# Fitting a minibinder to a DUF3757 protein

How can a small helical protein cover a surface that mixes greasy side chains, charges and exposed backbone? Burying nonpolar groups is generally favorable, but polar groups stripped of water need new partners. That is the problem posed by this site on a DUF3757 domain-containing protein from Enterobacteriaceae.

Target sequence: MWWSKTLILGSLAWLFSSSVFAGKVSCPPVLKEGNKTHRMNLVDVFVGPPEERASLLPDTDEKMVWTLKDSQDYAKKHNTSVFLVCQYKGTHKTATVKVPTTAQKCSAWYGDSKEELYASCE

Starting 70-residue minibinder: MTNNEKLLAVALRLKAEGRTTPEEIVAALRENFSPRILRRFEGPFGGTPEEIARNVRRMVAYYARFKADQ

A model of the two together, with the target as the first chain:
Amino acid sequence: MWWSKTLILGSLAWLFSSSVFAGKVSCPPVLKEGNKTHRMNLVDVFVGPPEERASLLPDTDEKMVWTLKDSQDYAKKHNTSVFLVCQYKGTHKTATVKVPTTAQKCSAWYGDSKEELYASCE
Amino acid sequence: MTNNEKLLAVALRLKAEGRTTPEEIVAALRENFSPRILRRFEGPFGGTPEEIARNVRRMVAYYARFKADQ
């Protein structure tokens, strides 16, 4: 009980309803905080709640791709989920997105600029 | 070999060699992973050797349990 209060104070996550359709979830590429906007600059994938720190590494060094089959099998067996965690430049706020059980892969990629990071799971 | 499989292999070797302090773990990570992967051990939660080692132990515990469940 005490630790859950502390964890809440350490994380300011936005709700994700704006980025979801059936079978696919995405990080918001930009997070608004008052009049400021913050571009996403890092994405992590976790098995279980992010506070448990069971993060996954991308499959390879060259592409930001996470193959989820093993992770989804584990999550199903242990009654937990895979989570996509989105971090933004210039703020402590994060976006945490529960990954649908049907998603088989998460990916992150850059757009036309190296400052345009995107991420989704499907 | 995926990066997660490589992480498990490194962790098992460190345990077998008795090299389990945070500093020894971080040194082994630096020897085995590229800078792109190394920054992910720092993650959103901090980058002290103690915190990196804690993150690594949790990542390894997850992957080891998955392997045992197969």
């Amino acid at each position: 009980m005490w630790w859950s209060k502390t964890l809440i104070l350490g994380s300011l996550a936005w709700l994700f309803s704006s980025s979801v359709f059936a079978g696919k979830v995405s990080c918001p590429p930009v997070l608004k905080e008052g009049n400021k906007t913050h571009r996403m600059n890092l994405v992590d994938v976790f098995v279980g709640p992010p506070e448990e720190r069971a993060s996954l590494l991308p499959d390879t060094d060259e592409k930001m791709v996470w193959t989820l089959k093993d992770s989804q099998d584990y999550a199903k067996k242990h009654n937990t989920s895979v989570f996509l965690v989105c971090q933004y430049k210039g703020t402590h706020k994060t976006a945490t997105v529960k990954v649908p059980t049907t998603a088989q892969k998460c990916s992150a990629w850059y757009g036309d600029s190296k400052e345009e990071l995107y991420a989704s799971c499907e | 070999m995926t990066n997660n499989e490589k992480l498990l292999a490194v962790a098992l070797r460190l345990k077998a060699e008795g090299r389990t302090t945070p500093e020894e773990i971080v040194a082994a990570l630096r020897e085995n992973f590229s800078p792109r992967i190394l920054r992910r051990f720092e993650g959103p939660f901090g980058g002290t050797p103690e915190e990196i080692a804690r993150n690594v132990r949790r990542m390894v515990a997850y992957y080891a349990r998955f392997k045992a469940d197969q």

All structures and binding outcomes here are computed predictions, not assay results. Each variant is compared with the parent sequence, meaning the best design so far. Target residues are always identified as such; all others belong to the binder.

## 1. R36->L

R36->L: keep or toss, for binding? Either; predicted binding is about the same, so the parent sequence stays. In helix 3, R36 hydrogen-bonds to the backbone of target D61. Leucine only grazes that residue, and S34 also loses its bond to it, suggesting that neither bond is essential.

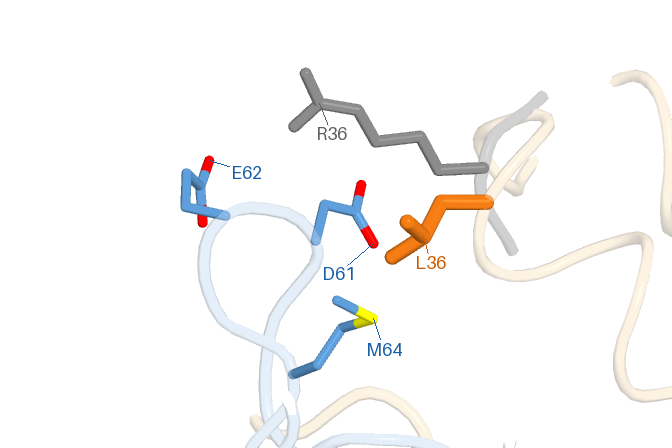
R36->L near target D61, E62 and M64, with the old side chain gray, the new one orange and target residues blue. Only one of the repeated predictions is pictured each time, with dashes for its possible hydrogen bonds; the discussion ignores those that don't recur across predictions.

## 2. R40->E

Does the binder attach better after R40->E? No, it is predicted to attach about as before. R40, in helix 3, forms a salt bridge with target D44, bonds to the backbone of target V43 and rests against target P58 and W66. Glutamate touches target L57 and P58 but puts negative charge beside target D44. New contacts elsewhere, including a salt bridge from E51 to target R53, may compensate.

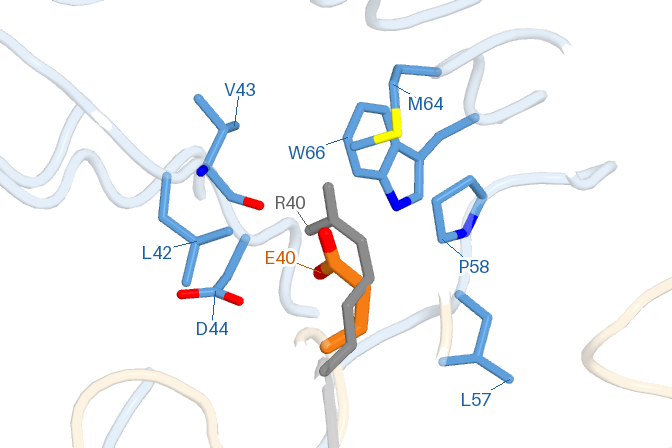
R40->E among target V43, D44, L57, P58 and W66.

## 3. D69->A

Where does D69->A belong: stronger binder, weaker binder or no change? No change is predicted. D69, in helix 4, lies against target K77 and hydrogen-bonds to target H78. Alanine retains only a faint contact with target K77, so these interactions seem to contribute little.

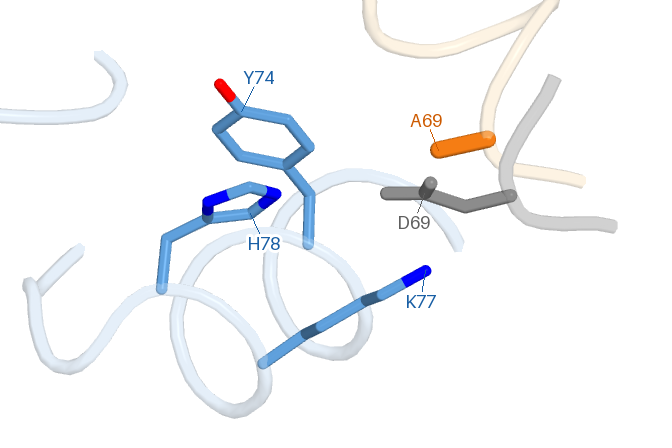
D69->A beside target Y74, K77 and H78.

## 4. N3->W

Is N3->W an upgrade over the parent sequence? No, it is a downgrade in predicted binding. From helix 1, N3 hydrogen-bonds to target D61 and the backbone of target P58 and D59. Tryptophan lies against target L57, T60 and D61 without those bonds. Its bulk apparently cannot replace a well-matched polar network.

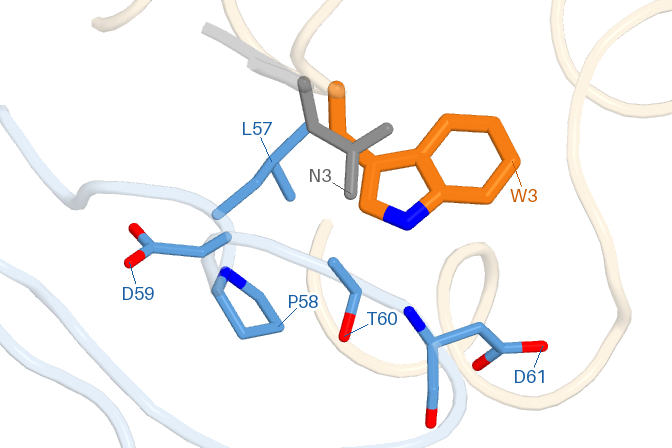
N3->W along the target loop from L57 to D61.

## 5. R40->V

Keep or toss R40->V? Either; modelled binding is essentially unaffected. Valine gives up arginine's polar contacts and settles against target L57, while R36 gains contact with target M64. As with glutamate, the salt bridge to target D44 looks dispensable.

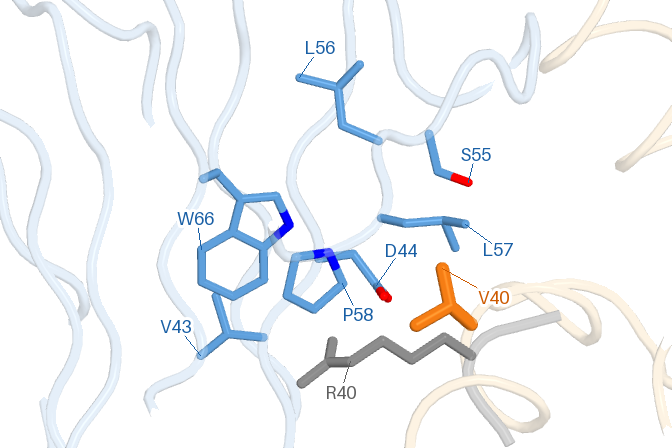
R40->V among target V43, D44, L57, P58 and W66.

## 6. D69->T

Would you expect better attachment after D69->T? The prediction is no, about as before. Threonine loses the bond to target H78 and only brushes target K77. Elsewhere, Y62 gains a hydrogen bond to target E52, with no evident net benefit.

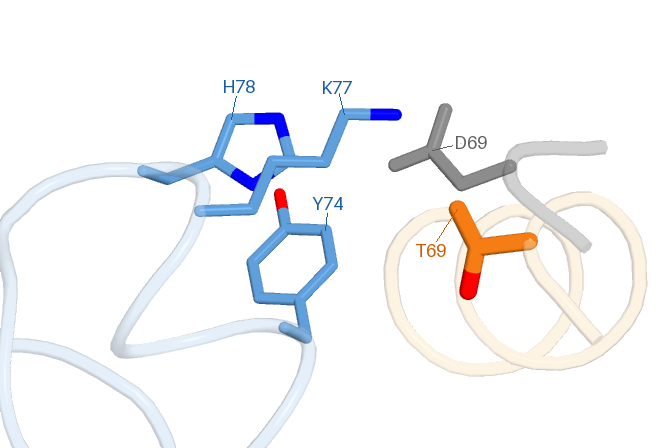
D69->T beside target Y74, K77 and H78.

## 7. D69->N

Which bin fits D69->N: stronger, weaker or unchanged? Unchanged, in computed binding. Asparagine keeps aspartate's shape without its charge and scarcely reaches target Y74 and K77. Together with alanine and threonine, it suggests a tolerant position.

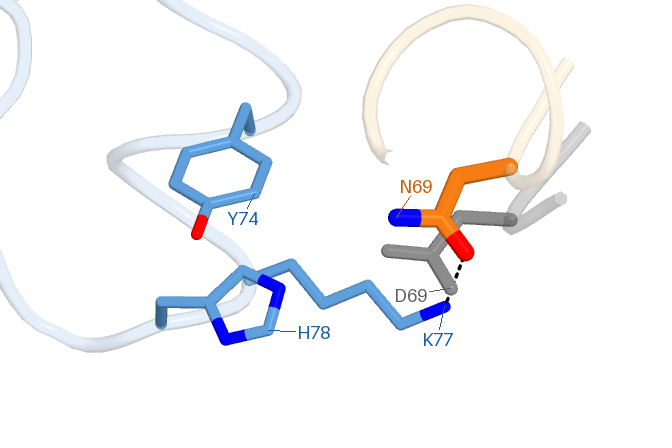
D69->N beside target Y74, K77 and H78.

## 8. F45->I

Is F45->I an upgrade for binding? No, it is a predicted sideways move, and the starting design remains the parent sequence. The loop residue F45 nestles against target F46 and R53, whereas isoleucine only skims the latter. S34 loses its bond to target D61, while R39 gains one to the backbone of target N41, possibly offsetting the losses.

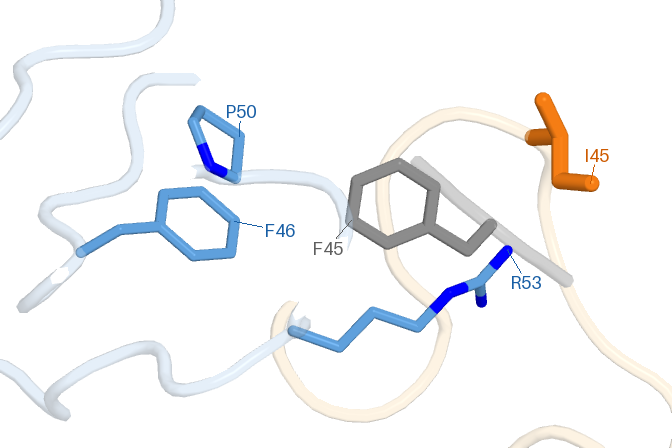
F45->I near target F46, P50 and R53.

## 9. F66->L

F66->L: keep or toss? Keep; predicted binding improves greatly, and this variant becomes the parent sequence. Both side chains sit in helix 4 against target D70 and Y74, so the contacts do not explain the gain. The smaller, more flexible leucine may simply fit better. R39 also bonds to the backbone of target N41, but that bond accompanies F45->I without any improvement.

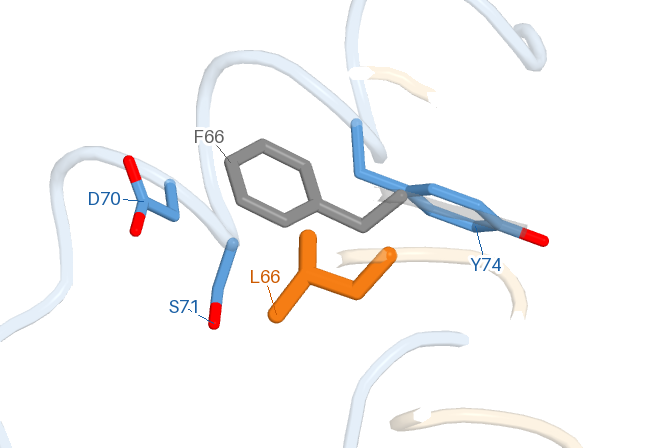
F66->L beside target D70, S71 and Y74.

## 10. R40->H

Does the binder attach better after R40->H? Yes, it is predicted to, and H40 is carried forward. Histidine preserves the packing against target L42, P58 and W66 and the bond to the backbone of target V43. A hydrogen bond replaces the salt bridge to target D44, while D69 loses its bond to target H78.

Unlike glutamate or valine, histidine keeps arginine's partners, and it may benefit from having fewer rotatable bonds to immobilize.

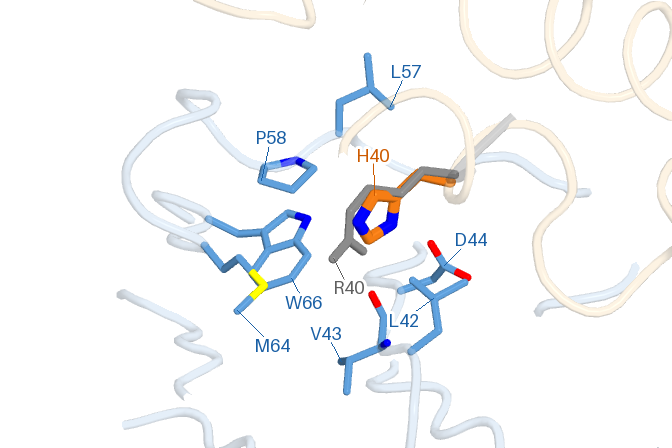
R40->H among target L42, V43, D44, P58 and W66.

## 11. T2->S

Does T2->S give a stronger binder, a weaker one or no change? No change is predicted, so T2 stays. Either side chain at this loop position hardly meets target D59. A salt bridge appears between D69 and target K77 without apparent benefit.

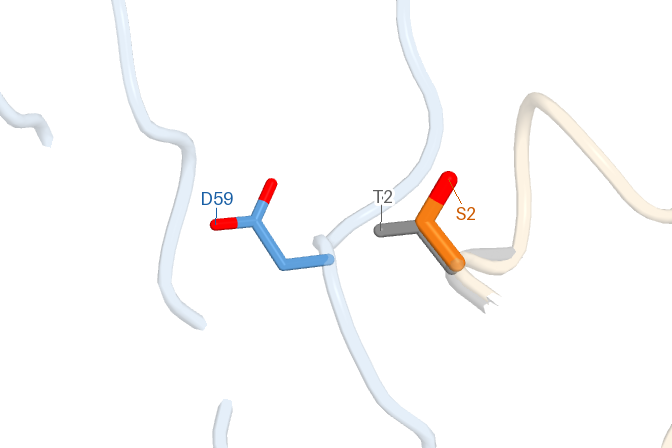
T2->S near target D59.

## 12. R36->K

Is R36->K an upgrade over the parent sequence? No, it is a downgrade in modelled binding. Lysine retains the bond to the backbone of target D61 and adds contact with target M64. Elsewhere, H40 gains contact with target L57 and E51 loses its salt bridge to target R53. These shifts offer no clear explanation for the decline.

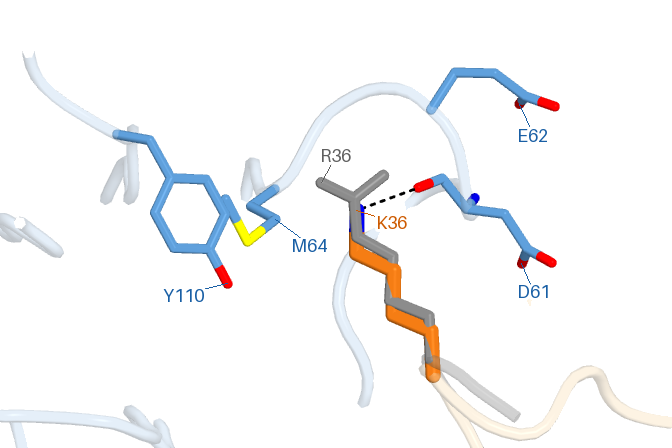
R36->K near target D61, E62, M64 and Y110.

## 13. R36->Q

Keep or toss R36->Q? Either; computed binding holds steady, and R36 stays. Glutamine drops the backbone bond and only grazes target D61 and M64. Since leucine also loses that bond harmlessly, while lysine keeps it and fares worse, it probably does not decide the outcome.

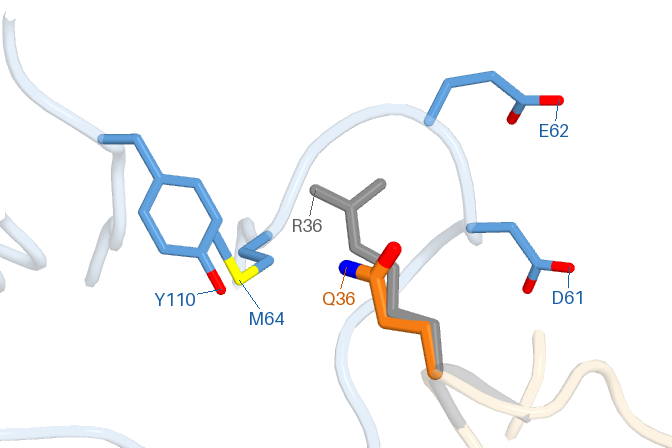
R36->Q near target D61, E62, M64 and Y110.

## 14. N4->R

Would you expect better attachment after N4->R? No, the binder is predicted to attach less well. N4, in helix 1, lies against target L57 and hydrogen-bonds to its backbone. Arginine trades this for a salt bridge with target D70. Y63 picks up contacts with target L56 and L57, but I37, H40 and F45 each lose some packing. The longer side chain may unsettle the wider fit.

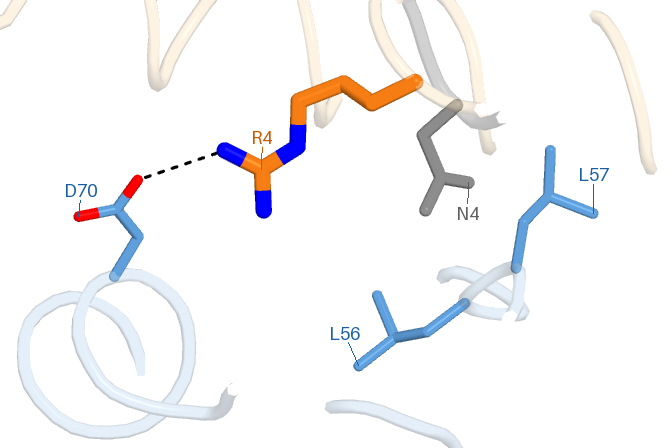
N4->R near target L56, L57 and D70.

## 15. F45->S

Which bin fits F45->S: stronger, weaker or unchanged? Weaker, in the prediction, so F45 stays. Its ring covers target F46, P50 and R53, whereas serine makes no lasting contact. Neighboring P44 also loses its hold on target F46 and Q87. Given that isoleucine is tolerated in an earlier parent sequence, nonpolar bulk may help position this loop.

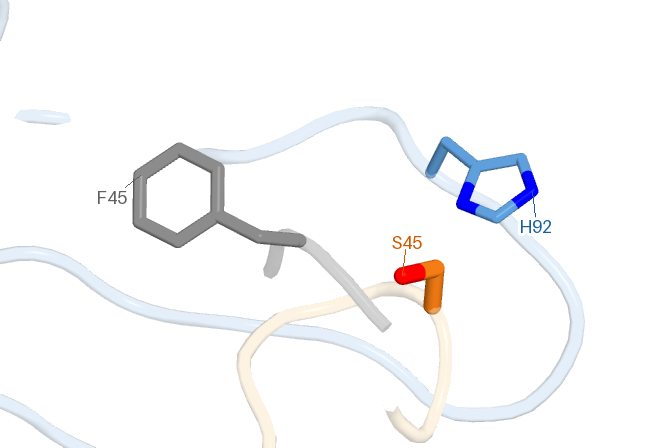
F45->S near target H92, with the old binder overlaid on the new pose.

## 16. R58->G

Is R58->G an upgrade for binding? Yes, a predicted upgrade, and it joins the parent sequence. In helix 4, R58 presses against target R53, another positive residue. Glycine only skims target E52, R53 and A54. Neighboring M59 loses contact with target S55 but gains a backbone-to-backbone hydrogen bond with target R53, and P44 reaches target V85.

Glycine usually destabilizes helices, but shedding bulk and like charge may let the backbones approach.

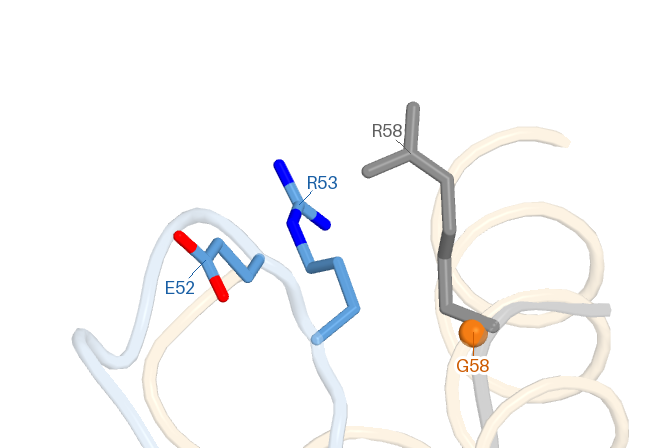
R58->G beside target E52 and R53.

## 17. E51->K

E51->K: keep or toss? Either; predicted binding is about the same, so E51 stays. This helix 4 glutamate forms a salt bridge with target R53, while lysine finds no steady partner. New contacts from N55 to target R53 and from the G43 backbone to target Q87 may compensate, or the bridge may matter little.

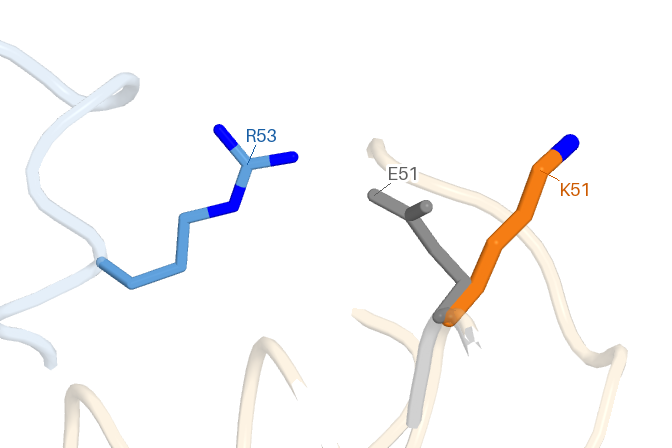
E51->K near target R53.

## The best design

The best design combines F66->L, R40->H and R58->G and is predicted to bind far better than the start, with a confidently modelled interface.

Final sequence: MTNNEKLLAVALRLKAEGRTTPEEIVAALRENFSPRILRHFEGPFGGTPEEIARNVRGMVAYYARLKADQ

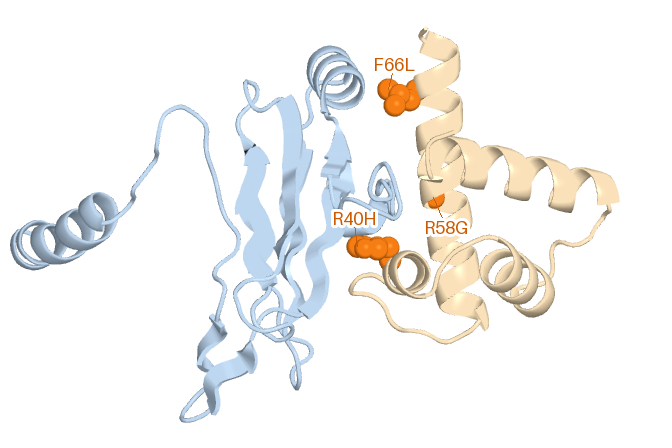
The final complex, with the target pale blue, the binder pale orange and side chains that differ from the start as orange spheres.

## What this target wants

The predictions favor nonpolar cover combined with compact hydrogen-bonding groups. L7, F33, I37, F41 and M59 gather around target L57, while Y62 lies against target V47, A54, L56 and Y74 and bonds to target S71. These positions are not varied, so their importance is inferred from structure alone.

Among the side chains compared, the predictions favor asparagines at binder positions 3 and 4 for the target's loop backbone, histidine at 40 for target V43 and D44, a sizable nonpolar residue at 45, glycine at 58 beside target R53, and especially leucine at 66 against target D70 and Y74.

They disfavor tryptophan at binder position 3, arginine at 4, lysine at 36 and serine at 45, while positions 2, 51 and 69 tolerate the mutations tried. Overall, fit and backbone pairing appear to be better guides to predicted binding here than added salt bridges.